The target is a bacterial YgiT-type zinc finger domain-containing protein.

Target sequence: MKCDFCGNEGVNIRKVSRTYGKGKDLLVIENIPVISCPECGESYLTAETLHEIERIKSNRKNLAVARFVEVANFGEENPPLAV

Starting binder sequence: GKWRIERKSDGSLLIYREGVSLEYASITIYEKGNVWVLQYFDGGNSEKVSFDKKYADAIINEIIRRLKKLDFENMSFDEIISIAASVIEEVLNQ

Backbone model:
Amino acid sequence: MKCDFCGNEGVNIRKVSRTYGKGKDLLVIENIPVISCPECGESYLTAETLHEIERIKSNRKNLAVARFVEVANFGEENPPLAV
Amino acid sequence: GKWRIERKSDGSLLIYREGVSLEYASITIYEKGNVWVLQYFDGGNSEKVSFDKKYADAIINEIIRRLKKLDFENMSFDEIISIAASVIEEVLNQ
Repeated sequence: MKCDFCGNEGVNIRKVSRTYGKGKDLLVIENIPVISCPECGESYLTAETLHEIERIKSNRKNLAVARFVEVANFGEENPPLAV
Repeated sequence: GKWRIERKSDGSLLIYREGVSLEYASITIYEKGNVWVLQYFDGGNSEKVSFDKKYADAIINEIIRRLKKLDFENMSFDEIISIAASVIEEVLNQ
């Protein structure tokens, strides 16, 4: 497989986790295959991968498993007070 | 806000939402070196998909055509991304 940007043959497939949405609507998709080129530093998806991400988002009720997650705000020393 | 489409003089495409910063909800299609890139920003992510320049006009024009046949101004971001992804996949896989 060649890098789409520089043509290098040594691209890597990295499996990554990405978050979509926020708050109570947060979705995590794990094991997304990202093409990563060590020569030029580009990272990108195939069109098929992008389409699959959107398919999962549109059918999350059937495809996602509910799990409890802890959420922290970067730099927060104390819990926020209601404004 | 409503979605807007802006075609730039350099041939690039911007799809954005009125009143929302580009880093939270936008799609850009632009030339980079020997390829064209669709890059979207979705709240906490920025992802790229590349395609050969020989397909760029077909992809961009078909995305615009599909969105304008729909009520794209009131669609969800996920629906717009899904249309763009489908167009790229269809054009590349003929």

Every structure and effect described here is the output of a prediction, and none comes from a binding measurement.

The first mutant changes I to L at position 88, in helix 2 of the binder, and the predicted effect relative to the starting design is positive. I88 rests against target A47, whereas L88 only grazes target A47 and L50, and binder I81 loses its contact with L50. These contacts do not explain the gain, although leucine generally suits a helix better than the β-branched isoleucine. This mutant becomes the reference, the best design so far, on which further replacements are made and judged.

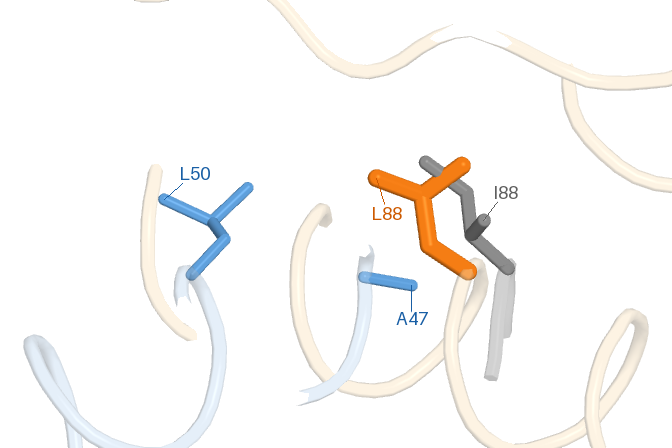
I to L at binder position 88 beside target A47 and L50, with the old side chain in gray, the new one in orange and target residues in blue. Each close-up shows one of several predicted models, with close polar atoms joined by dashes; some don't hold up in repeat predictions, and the text doesn't count them.

With V to Y at position 35, in binder strand 4, the modelled interaction gets weaker. V35 lies against F5 in a target loop, while the tyrosine meets the neighbouring D4 instead, and binder S50 also loses touch with F5. The larger side chain seems to disturb the nonpolar packing around this aromatic ring. The reference keeps V35.

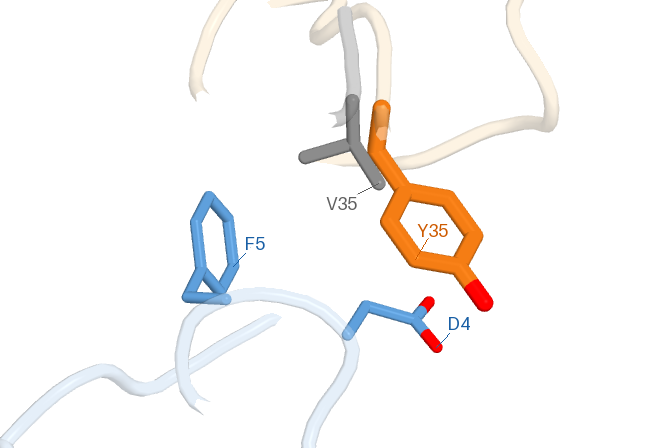
V to Y at binder position 35, with target D4 and F5.

Changing I to L at position 81, in binder helix 2, is predicted to be helpful. Both side chains pack against E54 in the target helix, but elsewhere binder D42 gains a salt bridge with target K57. Since the replacement alters shape without altering size, it may let the helix settle in a way that brings those charges together. The new reference carries L81 and L88.

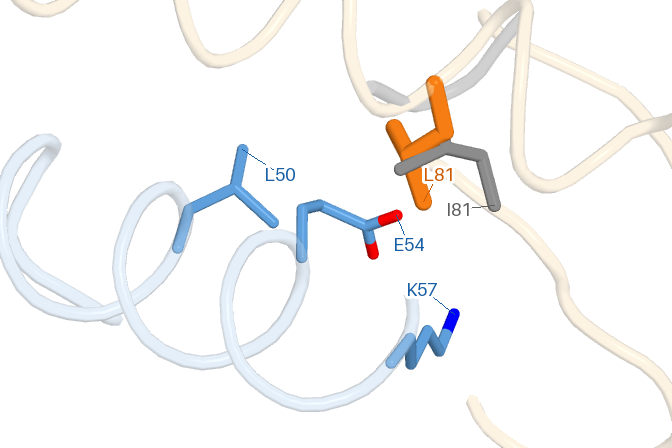
I to L at binder position 81, with target L50, E54 and K57.

Next along the helix, S to K at position 82 leaves the modelled interaction about the same. The short serine scarcely reaches target E54, whereas lysine lies along target E54 and S58 and hydrogen-bonds to the latter. Binder A85 meanwhile loses its contact with target H51, which may offset what the longer side chain adds. S82 is retained.

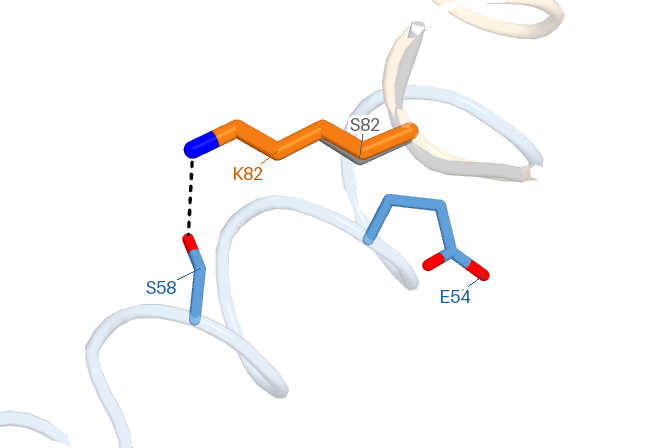
S to K at binder position 82, with target E54 and S58.

The replacement of K to T at position 48, in binder strand 5, has a negative predicted effect. K48 forms a salt bridge with E42 in a target strand, and its main chain hydrogen-bonds to that of target L45. Threonine preserves the main-chain bond and touches target Y44, but it has no charge to offer E42. The new packing apparently cannot make up for the ion pair, and K48 stays.

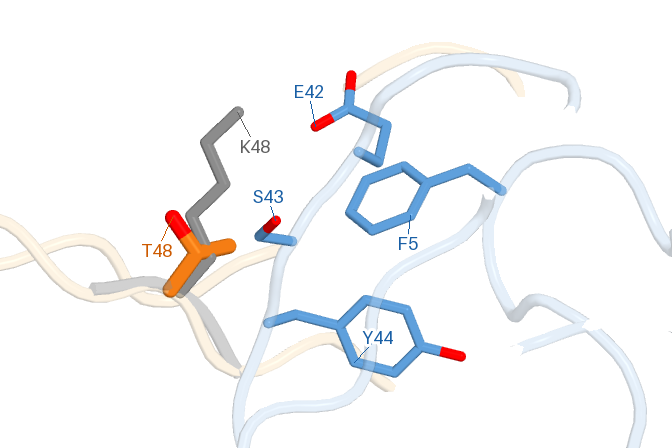
K to T at binder position 48, with target F5, E42, S43 and Y44.

In the same strand, V to F at position 49 is predicted to be very harmful. V49 nestles among target L45, T46, A47 and L50, where a loop leads into the helix. The mutant cannot be placed reliably on the target, so there are no new contacts to interpret. A plausible reason is that the phenyl ring is too large for the space that valine fills. The reference is unchanged.

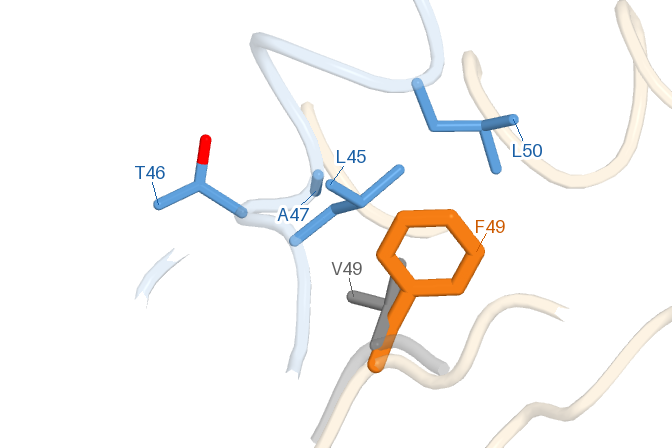
V to F at binder position 49, with target L45, T46, A47 and L50.

The mutant with S to D at position 86, in binder helix 2, shows essentially no predicted change. Serine makes only glancing contact with target H51, and aspartate forms a hydrogen bond to it. Such a bond may gain little because both polar groups could otherwise bond to water. The replacement is not carried forward.

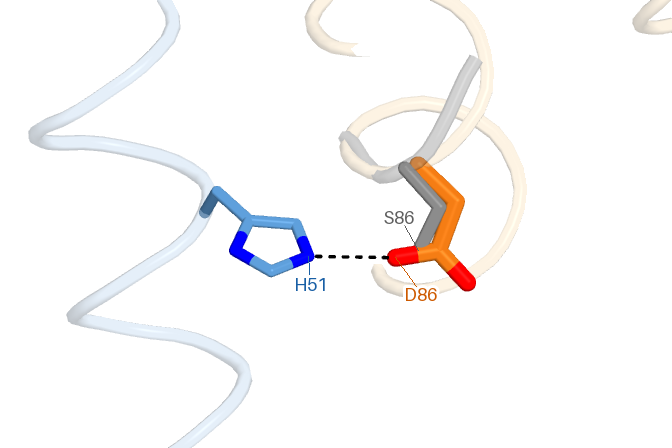
S to D at binder position 86, with target H51.

When L to I at position 88 restores the starting residue, the modelled interaction gets weaker. Isoleucine again sits against target A47, in place of leucine's light contact with target A47 and L50. The preference for leucine thus holds with L81 present in the binder, and closer contact alone is a poor guide here. The cause may lie within the binder's own helix. L88 remains.

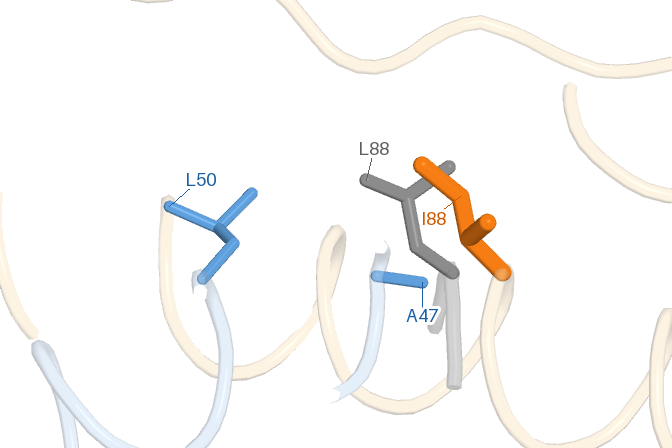
L to I at binder position 88, with target A47 and L50.

Near the end of binder helix 2, E to S at position 89 is predicted to be harmless, though it brings no benefit. Glutamate both touches target H51 and hydrogen-bonds to it, while serine keeps only the packing. Binder N45 also loses its hydrogen bond to the main chain of target T19. Neither bond appears decisive in this setting, and the reference keeps E89.

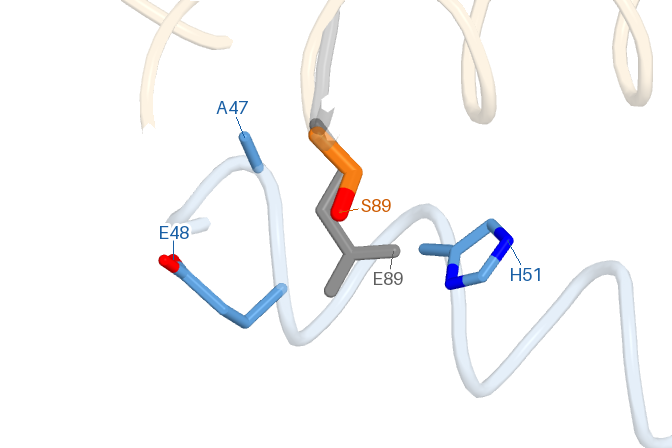
E to S at binder position 89, with target A47, E48 and H51.

For K to V at position 48, in binder strand 5, the predicted effect is negative. Like threonine, valine leans on target Y44 and maintains the main-chain bond with target L45, but gives up the salt bridge to target E42. That a polar and a nonpolar side chain of similar shape both fall short points to the missing charge and reach of lysine. K48 is kept.

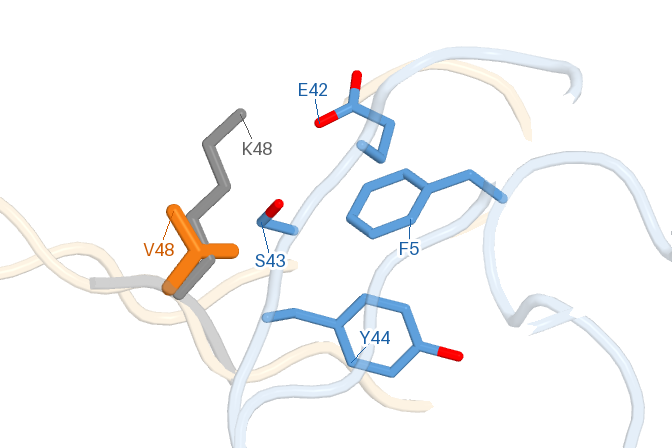
K to V at binder position 48, with target F5, E42, S43 and Y44.

The modelled interaction gets much weaker with A to I at position 85, in binder helix 2. The alanine methyl group fits against target L50 and H51, whereas isoleucine contacts target L50 and E54. Two turns away, binder D78 no longer packs against target K57 and is no longer near the like-charged E54. The added bulk probably pushes the two helices out of their close fit, at a cost well beyond any relief of repulsion. A85 stays in the reference.

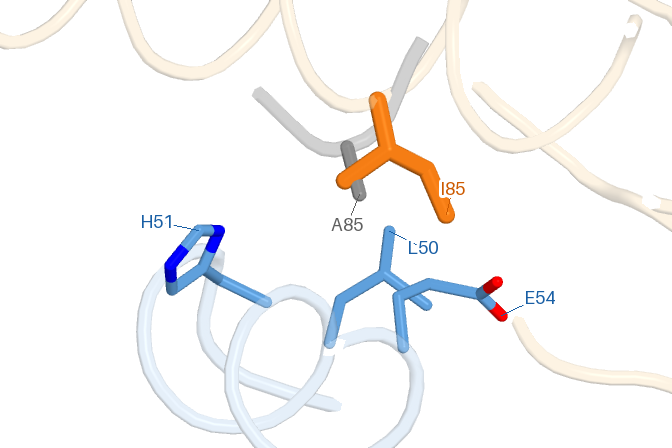
A to I at binder position 85, with target L50, H51 and E54.

In binder strand 5, E to Q at position 47 is predicted to be harmful. E47 pairs with the positive charge of target R18 and lies against target L45. Glutamine, similar in size but neutral, retains the L45 contact without the salt bridge, and the hydrogen bond from binder N45 to the target T19 main chain also disappears. Loss of the charge is the likeliest cause, and the replacement is set aside.

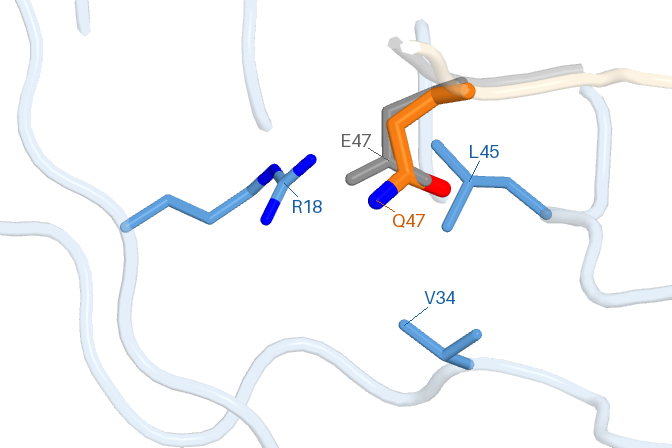
E to Q at binder position 47, with target R18, V34 and L45.

Further along that strand, S to P at position 50 makes the modelled interaction stronger. Serine contacts target D4 and F5 and hydrogen-bonds to D4. Proline gives up the bond, stays against both residues and also reaches target Y44. A compact nonpolar residue may suit this partly aromatic patch better than a hydroxyl group does, although this mutant alone cannot show which feature of proline matters. P50 joins L81 and L88 in the reference.

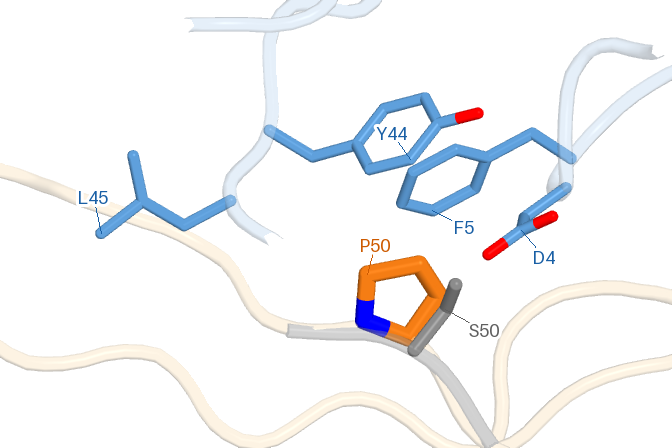
S to P at binder position 50, with target D4, F5, Y44 and L45.

The predicted effect of E to L at position 47, in binder strand 5, is negative. Leucine still covers target L45 but cannot form the salt bridge with target R18. The ion pair between binder D42 and target K57 is lost too, as is the bond from binder N45 to the target T19 main chain. Together with the glutamine mutant, this suggests that packing alone is insufficient and that the site favors a negative charge. E47 is retained.

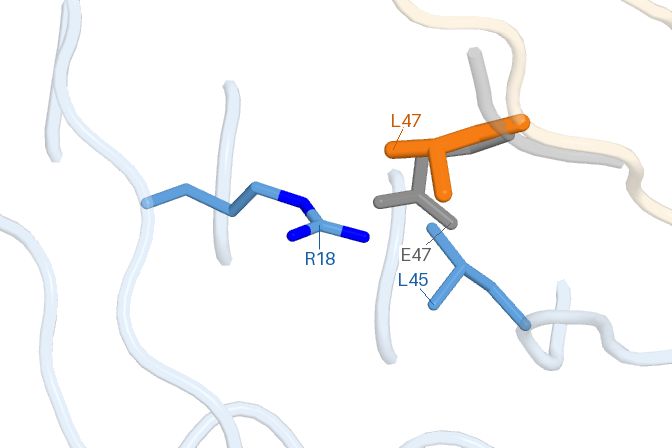
E to L at binder position 47, with target R18 and L45.

Replacing E to V at position 89, in binder helix 2, is predicted to be helpful. Valine cannot make glutamate's hydrogen bond to target H51, but it stays against that ring and adds contact with target A47. Serine also removed the charge and gave no gain, so the benefit probably comes from nonpolar packing on the start of the target helix. V89 enters the reference.

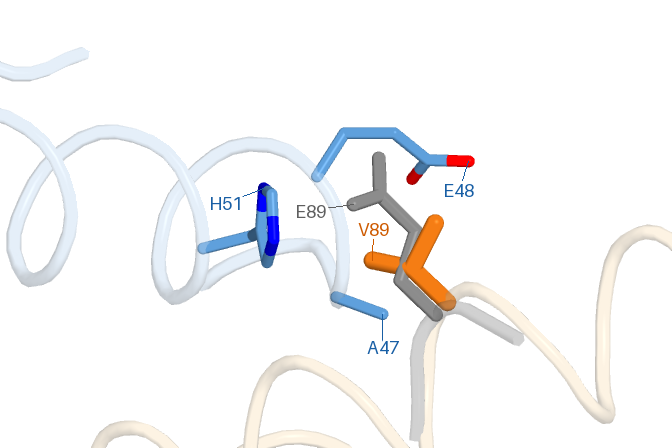
E to V at binder position 89, with target A47, E48 and H51.

With S to R at position 82, in the same binder helix, the predicted effect is neutral. Serine in this reference already rests on target E54, and arginine keeps that contact while extending to target S58. As with lysine, a long basic side chain forms no salt bridge with E54, and its extra reach seems to be worth little. S82 stays.

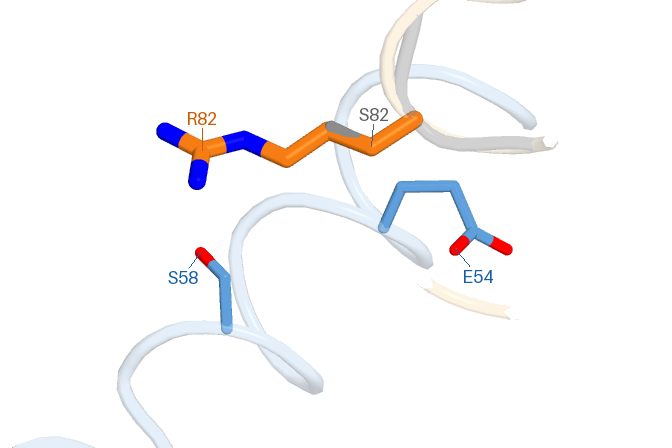
S to R at binder position 82, with target E54 and S58.

For the mutant with V to W at position 49, in binder strand 5, the modelled interaction gets far weaker. Valine contacts target L45, A47 and L50. Tryptophan keeps L45 and L50, exchanges A47 for T46 and hydrogen-bonds to the T46 main chain. Around it, binder Y40 and L81 come away from target L50, and binder S82 from target E54. As with phenylalanine, the ring is probably too bulky, and here it appears to wedge the surfaces apart. The reference keeps V49.

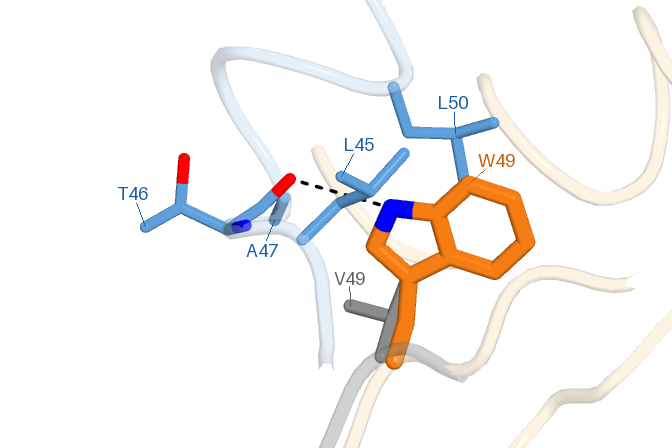
V to W at binder position 49, with target L45, T46, A47 and L50.

At the adjacent binder site, P to A at position 50 is predicted to be harmless, with no clear gain. Alanine holds on to target D4 and F5 but does not reach Y44. Elsewhere, binder K48 now touches target F5, binder V49 touches target T46, and binder S86 hydrogen-bonds to target H51. These contacts may compensate, but neither the proline ring nor its contact with Y44 seems essential, and being small and nonpolar may be enough. P50 remains in the reference.

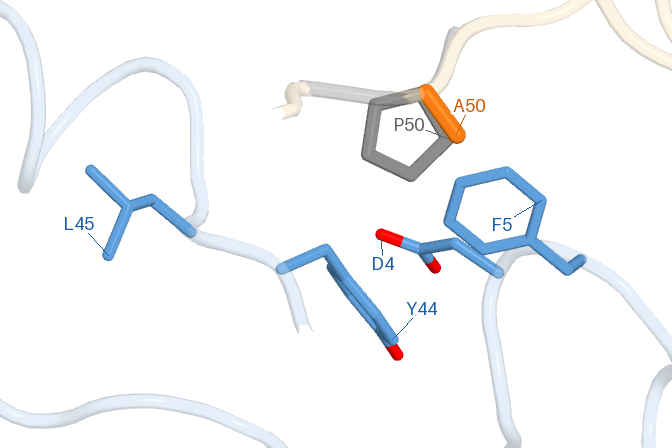
P to A at binder position 50, with target D4, F5, Y44 and L45.

Introducing K to W at position 48, in binder strand 5, has a negative predicted effect. The main-chain bond to target L45 persists, but the salt bridge with target E42 is gone and the indole ring finds no packing partner on the target. A new hydrogen bond between binder S86 and target H51 does not appear to compensate. This agrees with the threonine and valine mutants in pointing to the charge of K48, which is kept.

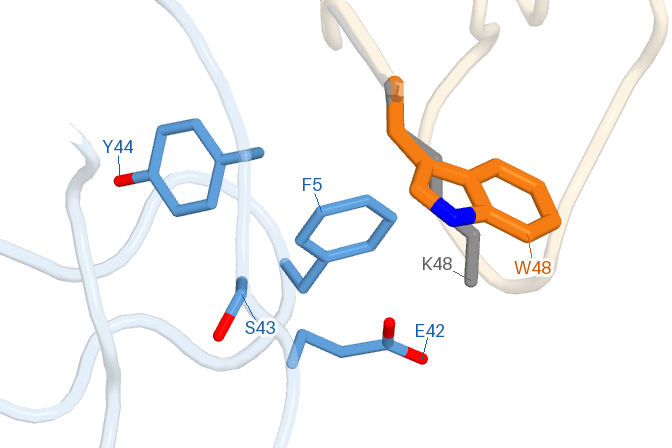
K to W at binder position 48, with target F5, E42, S43 and Y44.

The best design overall combines S to P at position 50, I to L at position 81, I to L at position 88 and E to V at position 89. Its modelled interaction is far stronger than that of the starting design, and its interface is predicted with confidence.

Final binder sequence: GKWRIERKSDGSLLIYREGVSLEYASITIYEKGNVWVLQYFDGGNSEKVPFDKKYADAIINEIIRRLKKLDFENMSFDEILSIAASVLVEVLNQ

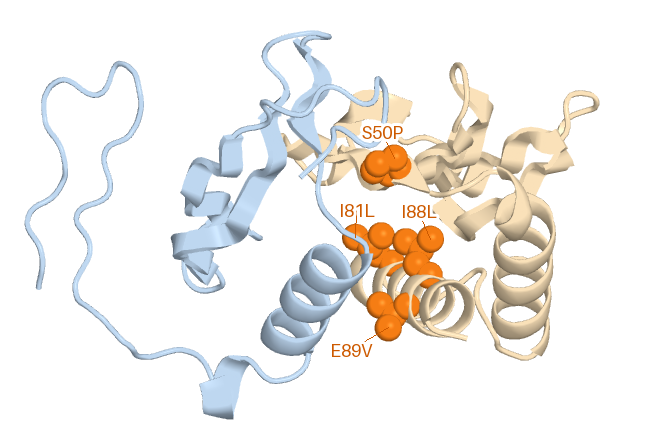
The whole final complex, with the target in pale blue, the binder in pale orange and the side chains that differ from the start as orange spheres.

Against this target, the predictions favor a binder with closely fitted nonpolar side chains flanked by complementary charges. Binder strand 5 carries much of the interface. Position 47 favors an acidic residue facing target R18, and position 48 a basic one facing target E42, with its main chain bonded to target L45. Position 49 favors a compact hydrophobic residue, valine, against target L45, A47 and L50. Position 50 is served by a small nonpolar residue, proline or alanine, beside target D4 and F5, and valine is preferred to tyrosine at position 35 next to the same loop. Binder K32 and V37 also contact target F5, binder Y40 contacts target L50, and binder D42 and D78 pair with target K57, but no mutant tests these positions.

Along binder helix 2, which lies against the target helix, the predictions favor leucine over isoleucine at positions 81 and 88, the small alanine at position 85 opposite target L50 and H51, and valine at position 89 against target A47 and H51. Charged replacements at positions 82 and 86 bring no predicted benefit, even when they add a hydrogen bond. What the predictions disfavor is removing the charge at position 47 or 48 and, most strongly, adding bulk at position 49 or 85.